# Immunity protein 26 from Pasteurellaceae and a 64-residue minibinder

Target, Immunity protein 26 (possibly one domain of it): MKKIQFKEGDLFFINDIKVGKKVFSFENKYRLGKLIYISSLFKDMIGFIPSEDTFNTIPENLNEIKFLENVIYTGNSELKNSNWKIIGYQNITNNEITLTKRRVANAIMIKDDEIRICTDDDYKKYKNQGIAGLAAVHYLLTNI

Starting binder: MLTKKEIIELAKGALRNEYGDDIDLGTDEEFVEEWFKQDFSDVEDPILKGFLRYLPKQYKELEQ

Predicted complex (target, then binder):
């Protein structure tokens, strides 16, 4: 069995999600994902941003794809099994790195790198980070 | 750079996030003695588990 390699900056097609026998379909309104964060600290966790537009097939011109600023944190299984096929690449901007600024309990983090204790204002600005299971990923992507 | 006190406060915060605010964590000295030897295998949230395993390692490096 070939292991699928992926890297930060990879663009992928977010295909229908299967969890056991249940299929969570995007019904021809598929988004692309841009992989902006692969954690080395938290097991199997990735962060991606979804495309602004939906598509019924893989688009030909990837250079003009715009991405939202809503980071979705989830496991890497759909990338590893190639259900979310890697279709291209874009450099990650500094602004996109700052999108990973989030709260983990009483800490503020950017990716795995910058860790500090929350101030009172940080608790007001940043919701506690969750990690989305695949059903939740489908819900988040269909309720943008 | 995190201090020893900051590492303890982060670890206490993560445990309160996982187990609730009323968990008895003791003084800082009691907390380090009891909790920083744990492997946190019982923590269900993978983010908090990873964070709780990371912090004792950072604390130990500062004791050198």
């Amino acid at each position: 069995m070939k292991k699928i390699q992926f890297k930060e900056g990879d663009l992928f097609f977010i295909n229908d999600i299967k969890v056991g026998k249940k299929v969570f379909s995007f019904e021809n309104k598929y988004r692309l994902g841009k992989l902006i964060y692969i954690s080395s600290l938290f097991k199997d966790m990735i962060g991606f941003i979804p495309s602004e537009d939906t598509f019924n097939t893989i688009p030909e011109n990837l250079n003009e794809i715009k991405f939202l600023e809503n980071v979705i944190y989830t496991g890497n299984s759909e990338l590893k099994n190639s259900n979310w096929k890697i279709i291209g690449y874009q450099n990650i901007t500094n602004n996109e790195i700052t999108l990973t600024k989030r709260r983990v309990a009483n800490a503020i983090m950017i990716k795995d790198d910058e860790i500090r204790i929350c101030t009172d204002d940080d608790y007001k600005k940043y919701k506690n980070q969750g990690i989305a299971g695949l059903a939740a990923v489908h819900y988040l992507l269909t309720n943008i | 750079m995190l201090t020893k006190k900051e590492i303890i406060e982060l670890a206490k915060g993560a445990l309160r996030n996982e187990y609730g605010d009323d968990i008895d964590l003791g003084t800082d000295e009691e907390f380090v003695e009891e909790w920083f030897k744990q492997d946190f295998s019982d923590v269900e949230d993978p983010i908090l588990k990873g964070f709780l395993r990371y912090l004792p390692k950072q604390y130990k490096e500062l004791e050198q």

The structures shown here are computed, and so are the changes in binding, which come from a model that scores predicted interfaces; nothing has been measured.

1. The first mutant carries G13E. Gly13 sits in the binder's helix 1, where it makes only slight contact with the target's Ala105 and Asn106. Predicted affinity falls relative to the working design, at this point the starting binder. A mutant that falls short is set aside, so the working design is unchanged. The model does not place Glu13 reliably, so its contacts are unknown. Glutamate is much larger than glycine and charged, and a spot this close to the target may have little room for it.

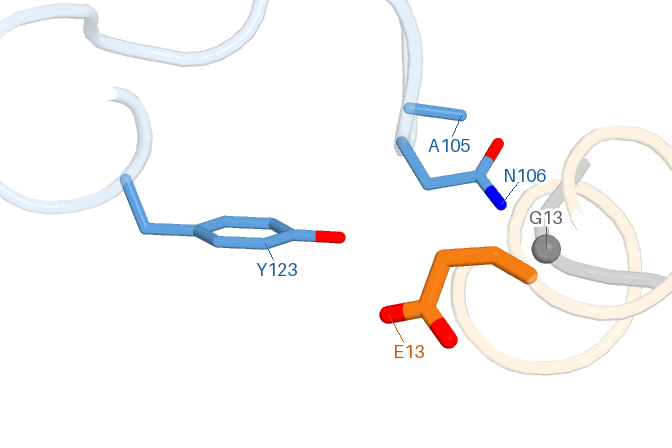
G13E laid onto the working design's pose, with the old side chain in gray, the new one in orange and the target's Ala105, Asn106 and Tyr123 in blue. Here and below, any dashes link polar atoms that lie close in one sampled model; a bond that most other predictions lack is treated as absent in the text.

2. The next mutant combines L10F in helix 1 with I47A in helix 3. Leu10 packs against the target's Asn106, Ala107 and Ile117, while Ile47 covers Phe42, Val104, Gln129, Gly130 and Ile131. The double mutant is expected to be a weaker binder. Neither new side chain has a dependable position. Alanine is smaller than isoleucine and probably covers less nonpolar surface, but the two substitutions were made together and their effects cannot be separated.

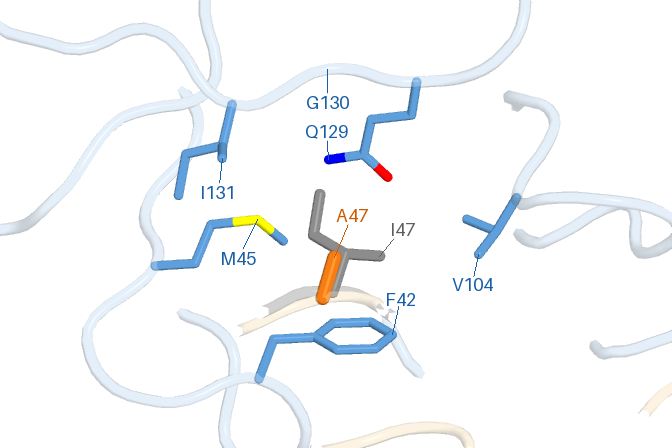
I47A laid onto the working design's pose, with the target's Phe42, Met45, Val104, Gln129, Gly130 and Ile131.

3. P46L changes the residue just before Ile47, at the start of helix 3. Pro46 lightly touches the target's Phe42 and Ile131. This mutant ranks lower than the working design in predicted affinity. Where Leu46 settles is uncertain. Both residues are nonpolar, so polarity is not the obvious cause; the loss of proline's rigid ring is one possibility.

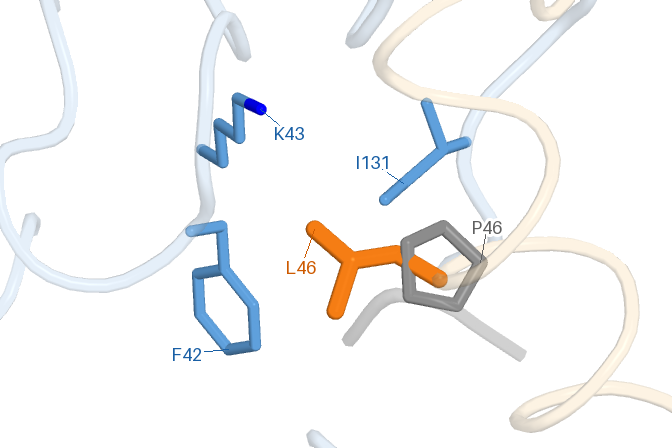
P46L beside the target's Phe42, Lys43 and Ile131.

4. F51L shortens a side chain in the middle of helix 3. Phe51 packs on the target's Ala107 and Ile115. With leucine in its place, predicted affinity decreases. The model gives no firm position for Leu51. Leucine is still nonpolar but is smaller and lacks the aromatic ring, so it may fill this part of the interface less well.

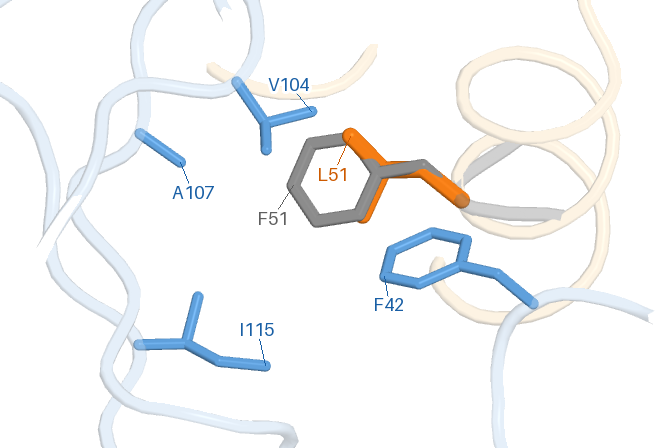
F51L laid onto the working design's pose, with the target's Phe42, Val104, Ala107 and Ile115.

5. L2Q lies in the loop ahead of helix 1, where Leu2 just reaches the target's Ile115. Predicted affinity is lower for this mutant. Gln2 cannot be placed with confidence. The likely reason is polarity: glutamine's amide is a poorer partner than leucine for a nonpolar isoleucine.

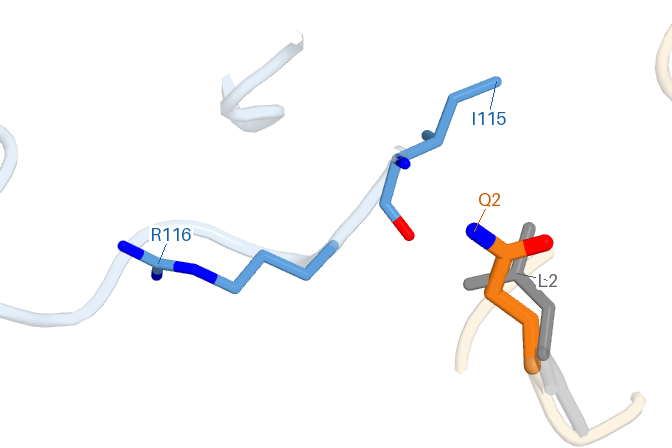
L2Q laid onto the working design's pose, with the target's Ile115 and Arg116.

6. G13E appears again, now paired with I47R. Gly13 grazes the target's Ala105 and Asn106; Ile47 packs on Phe42, Val104, Gln129, Gly130 and Ile131. The pair is predicted to bind more weakly than the working design. Both new side chains are poorly defined in the model. Arginine would bring a positive charge to a largely nonpolar contact, a plausible handicap, though the share of each substitution is unknown.

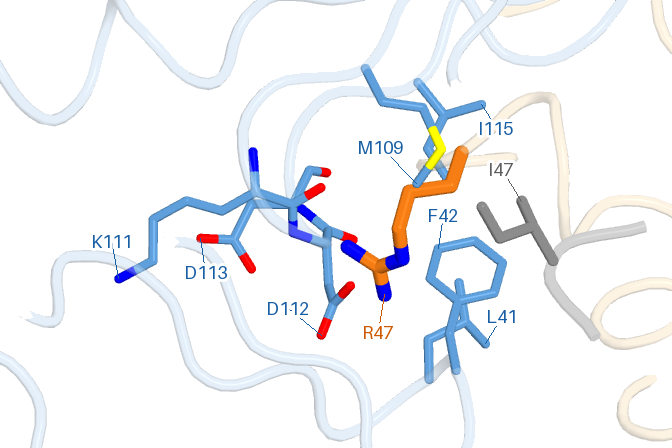
I47R laid onto the working design's pose, with the target's Leu41, Phe42, Met109, Lys111, Asp112, Asp113 and Ile115.

7. P46H returns to the start of helix 3, replacing the proline that lightly touches the target's Phe42 and Ile131. The mutant ranks lower in predicted affinity. His46 has no trustworthy placement. As with leucine at this position, the rigid proline ring is gone, and that shared loss may matter more than the character of the newcomer.

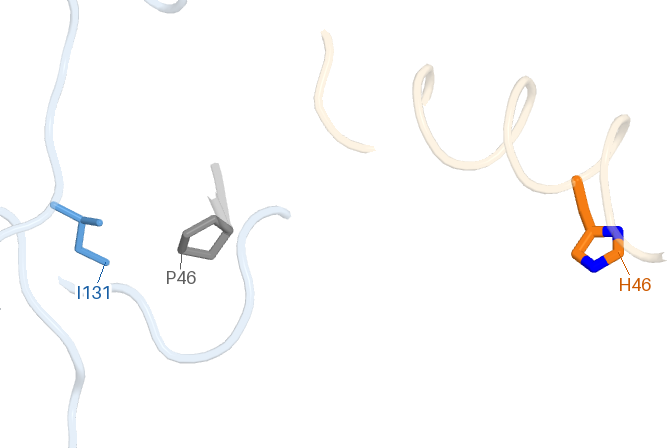
P46H laid onto the working design's pose, with the target's Ile131.

8. Two helix 1 residues change together in L10Y and A14G. Leu10 packs on the target's Asn106, Ala107 and Ile117, and Ala14 makes slight contact with Ala105 and Asn106. The outcome is a drop in predicted affinity. The new contacts are unresolved. Tyrosine is bulkier than leucine and carries a hydroxyl, while glycine tends to loosen a helix; either could contribute, and the mutant does not say which does.

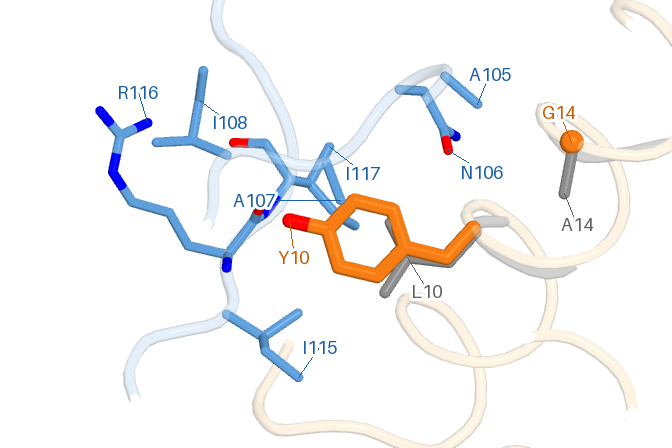
L10Y and A14G laid onto the working design's pose, with the target's Ala105, Asn106, Ala107, Ile108, Ile115, Arg116 and Ile117.

9. L10K tests position 10 alone, replacing the leucine that packs on the target's Asn106, Ala107 and Ile117. It is expected to be a weaker binder than the working design. The model leaves the position of Lys10 open. A positive charge is probably unwelcome beside alanine and isoleucine, where leucine offers a purely nonpolar surface.

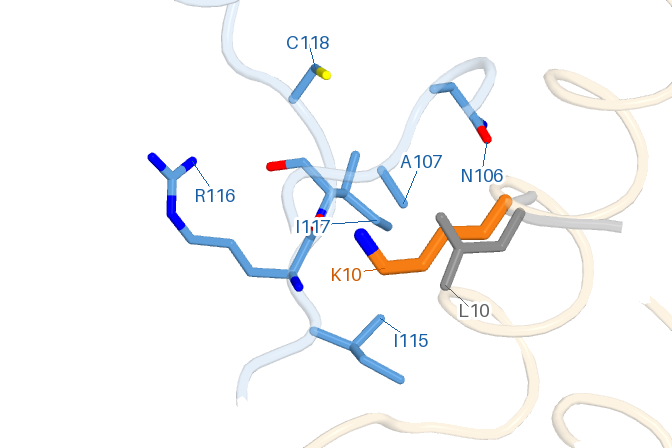
L10K laid onto the working design's pose, with the target's Asn106, Ala107, Ile115, Arg116, Ile117 and Cys118.

10. E6Q and E9R alter two acidic residues of helix 1. Glu6 packs on the target's Ile117; Glu9 hydrogen-bonds to Asn106 through its backbone, not its side chain. Predicted affinity decreases for the pair. Neither replacement is confidently positioned. Together they remove one negative charge and reverse another, which may be unfavorable here, but the effect cannot be assigned to either residue.

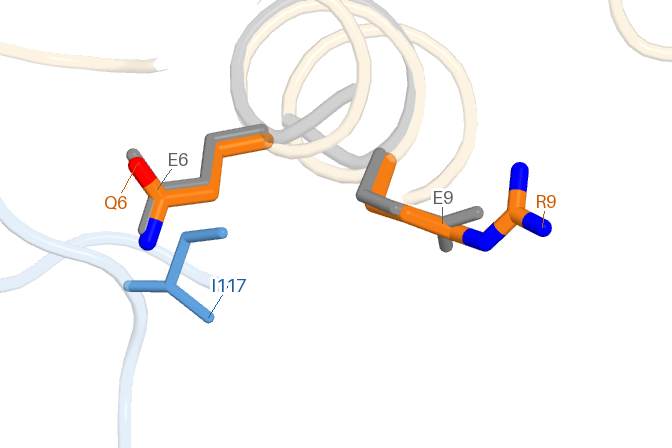
E6Q and E9R laid onto the working design's pose, with the target's Ile117.

11. E6L isolates position 6, where Glu6 packs on the target's Ile117. This mutant, too, has lower predicted affinity. No reliable contacts can be read for Leu6. Leucine would seem a natural neighbor for isoleucine, so simple nonpolar matching does not explain the result; the lost negative charge is a possible reason.

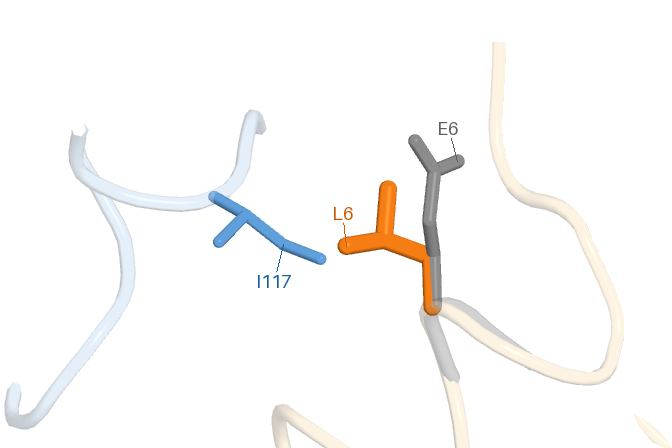
E6L laid onto the working design's pose, with the target's Ile117.

12. K5E reverses a charge in helix 1 at a residue with no steady contact with the target. Predicted affinity rises, and K5E becomes part of the working design. Glu5 does not touch the target either. Elsewhere, Glu9 now packs on Ile117 and Phe51 on Val104, while Ile47 gives up its contact with Gln129. The contacts do not show how a change at position 5 leads to these differences.

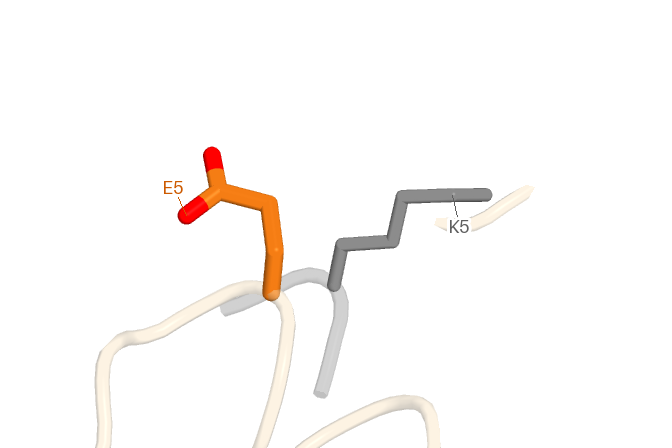
K5E, with no target residue close enough to be drawn.

13. D21E, in a loop, is joined by P56L in helix 3. Neither Asp21 nor Pro56 steadily touches the target. The double mutant is predicted to bind more strongly, and both substitutions are carried forward. Glu21 and Leu56 also remain clear of the target. The binder's pose shifts, and Ile47 loses a contact with Met45. That loss does not account for the gain, whose cause stays open, as does the role of each substitution.

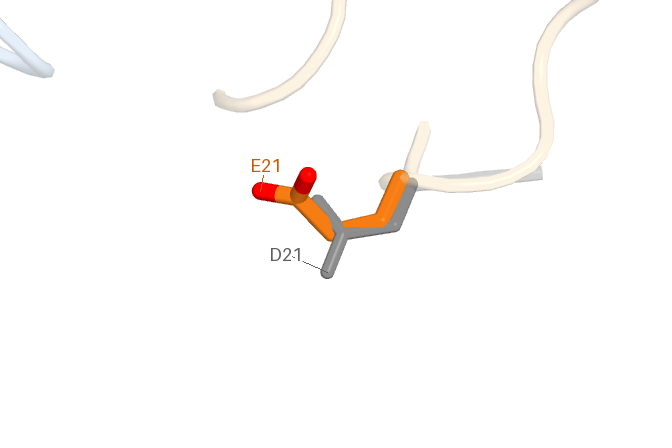
D21E, with no target residue close enough to be drawn.

14. G50S adds a small polar side chain to helix 3, where Gly50 only brushes the target's Leu41. The mutant ranks higher in predicted affinity and becomes the working design. Ser50 packs on Leu41 and Phe42, and the pose shifts again. A likely reason is size: serine gives the helix a side chain with which to reach the target, yet remains small enough to fit.

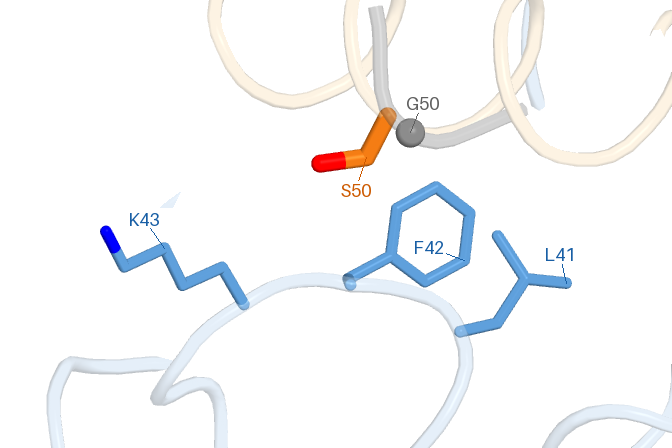
G50S beside the target's Leu41, Phe42 and Lys43.

15. Three substitutions arrive together: E34K in helix 2, D45N in a loop and L48N in helix 3. Glu34 and Asp45 have no steady target contact; Leu48 slightly touches Val104 and Ala105. Predicted affinity increases, and all three are kept. None of the new residues steadily contacts the target. Instead, Ile47 packs on Gln129 and Gly130, and the side chain of Ser50 hydrogen-bonds to the backbone of Lys43. These contacts may help, but which substitution brings them about is unknown.

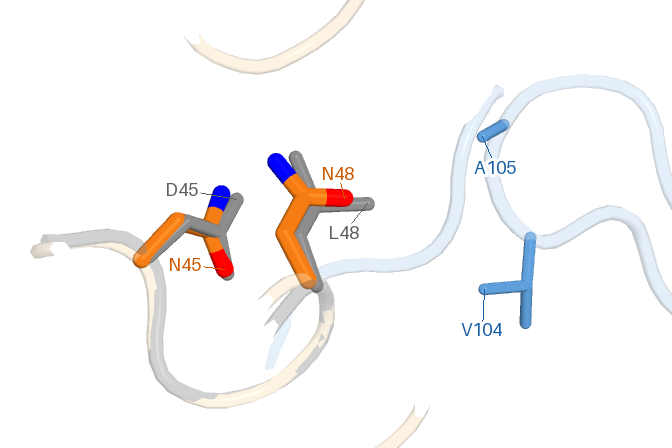
D45N and L48N, with the target's Val104 and Ala105.

16. Y54V replaces a large aromatic residue of helix 3 that packs on the target's Leu41 and Ile115. Predicted affinity falls sharply. Val54 still packs on Leu41 but no longer on Ile115. Two hydrogen bonds also disappear, one from Asn17 to Asn128 and one from the Ser50 side chain to the Lys43 backbone. Valine is probably too small to fill tyrosine's place.

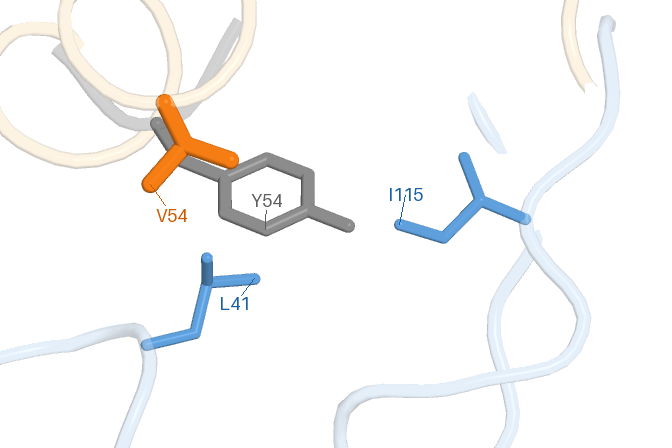
Y54V beside the target's Leu41 and Ile115.

17. I47Y puts an aromatic ring where Ile47 packs on the target's Phe42, Gln129, Gly130 and Ile131. The mutant is expected to be a much weaker binder than the working design. Yet Tyr47 keeps those four contacts, adds Met45 and Val104, and hydrogen-bonds to Arg102. Phe51, meanwhile, loses Val104. The longer contact list does not explain the large fall; tyrosine's greater bulk may disturb neighboring packing.

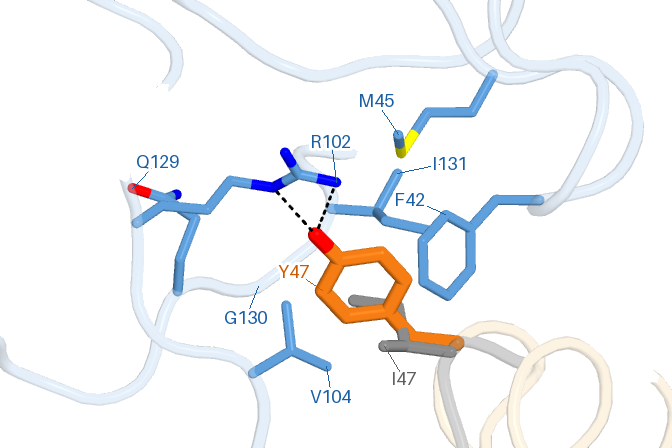
I47Y beside the target's Phe42, Met45, Arg102, Val104, Gln129, Gly130 and Ile131.

18. Y54N revisits the tyrosine that packs on the target's Leu41 and Ile115. Predicted affinity is far lower. Asn54 has no dependable placement. Asparagine is smaller than tyrosine, polar and not aromatic, so it is probably a poor substitute beside leucine and isoleucine.

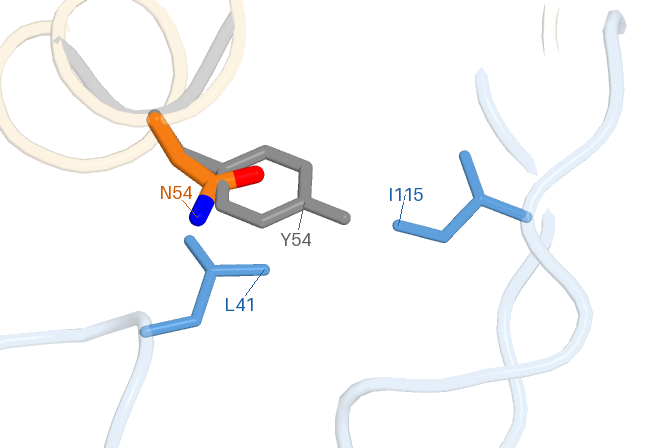
Y54N laid onto the working design's pose, with the target's Leu41 and Ile115.

19. E6F, E9A and A14I change three residues of helix 1. Glu6 packs on the target's Ile117; Glu9 does the same and hydrogen-bonds through its backbone to Asn106; Ala14 lightly meets Ala105 and Asn106. The triple mutant ranks far lower in predicted affinity. None of the three new side chains is placed reliably. Two negative charges are lost and bulk is added at position 14, either of which may hurt, but the combination hides the separate effects.

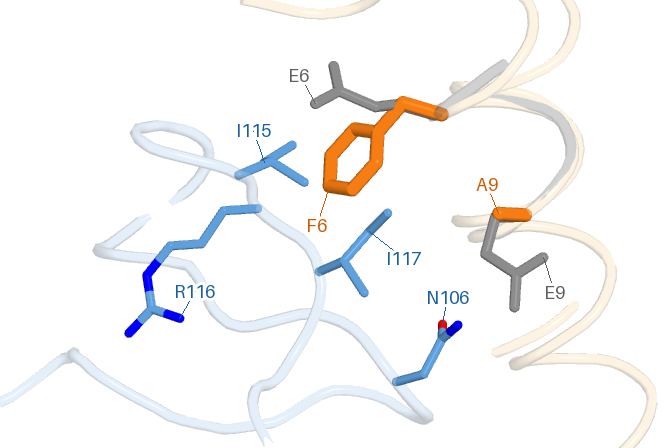
E6F and E9A laid onto the working design's pose, with the target's Asn106, Ile115, Arg116 and Ile117.

The best design is therefore the mutant from paragraph 15, carrying K5E, D21E, E34K, D45N, L48N, G50S and P56L. Its predicted affinity is far higher than that of the starting binder, and its modelled interface is confident.

Best design: MLTKEEIIELAKGALRNEYGEDIDLGTDEEFVEKWFKQDFSDVENPINKSFLRYLLKQYKELEQ

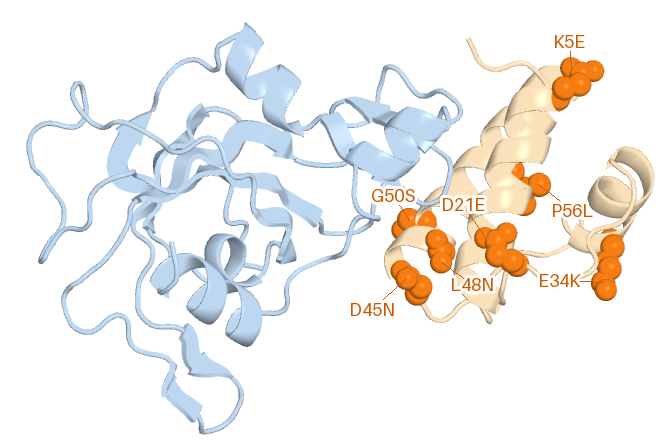
The whole complex of the best design, with the target in pale blue, the binder in pale orange and the side chains that differ from the start as orange spheres.

**What this target favors**

The predictions favor a mostly nonpolar contact made by two helices. In helix 3, position 54 calls for a large aromatic side chain against Leu41 and Ile115: valine and asparagine, each tested alone, cost a great deal. Position 51 favors phenylalanine over leucine. Position 47 suits isoleucine; tyrosine alone is much worse despite its added contacts, while alanine and arginine were tried only in losing combinations. At position 50, a small serine is preferred to glycine. Proline at position 46 is better kept than replaced by leucine or histidine.

In helix 1, leucine suits position 10. Lysine alone lowers predicted affinity, and phenylalanine and tyrosine appear only in weaker double mutants. Glutamate is favored over leucine at position 6, and mutants that replace Glu9 also do worse, though always alongside other changes. Position 13 is best left as glycine, and changes to Ala14 look unpromising but were never isolated. Asn17, which hydrogen-bonds to Asn128, was not varied. In the loop before the helix, leucine is preferred to glutamine at position 2.

What to avoid, then, is charge in the nonpolar contacts, shrinking the aromatic residues, and adding bulk merely to collect more contacts. Several favorable substitutions lie away from the target, so surface positions deserve testing too, even though the contacts do not explain why those changes help.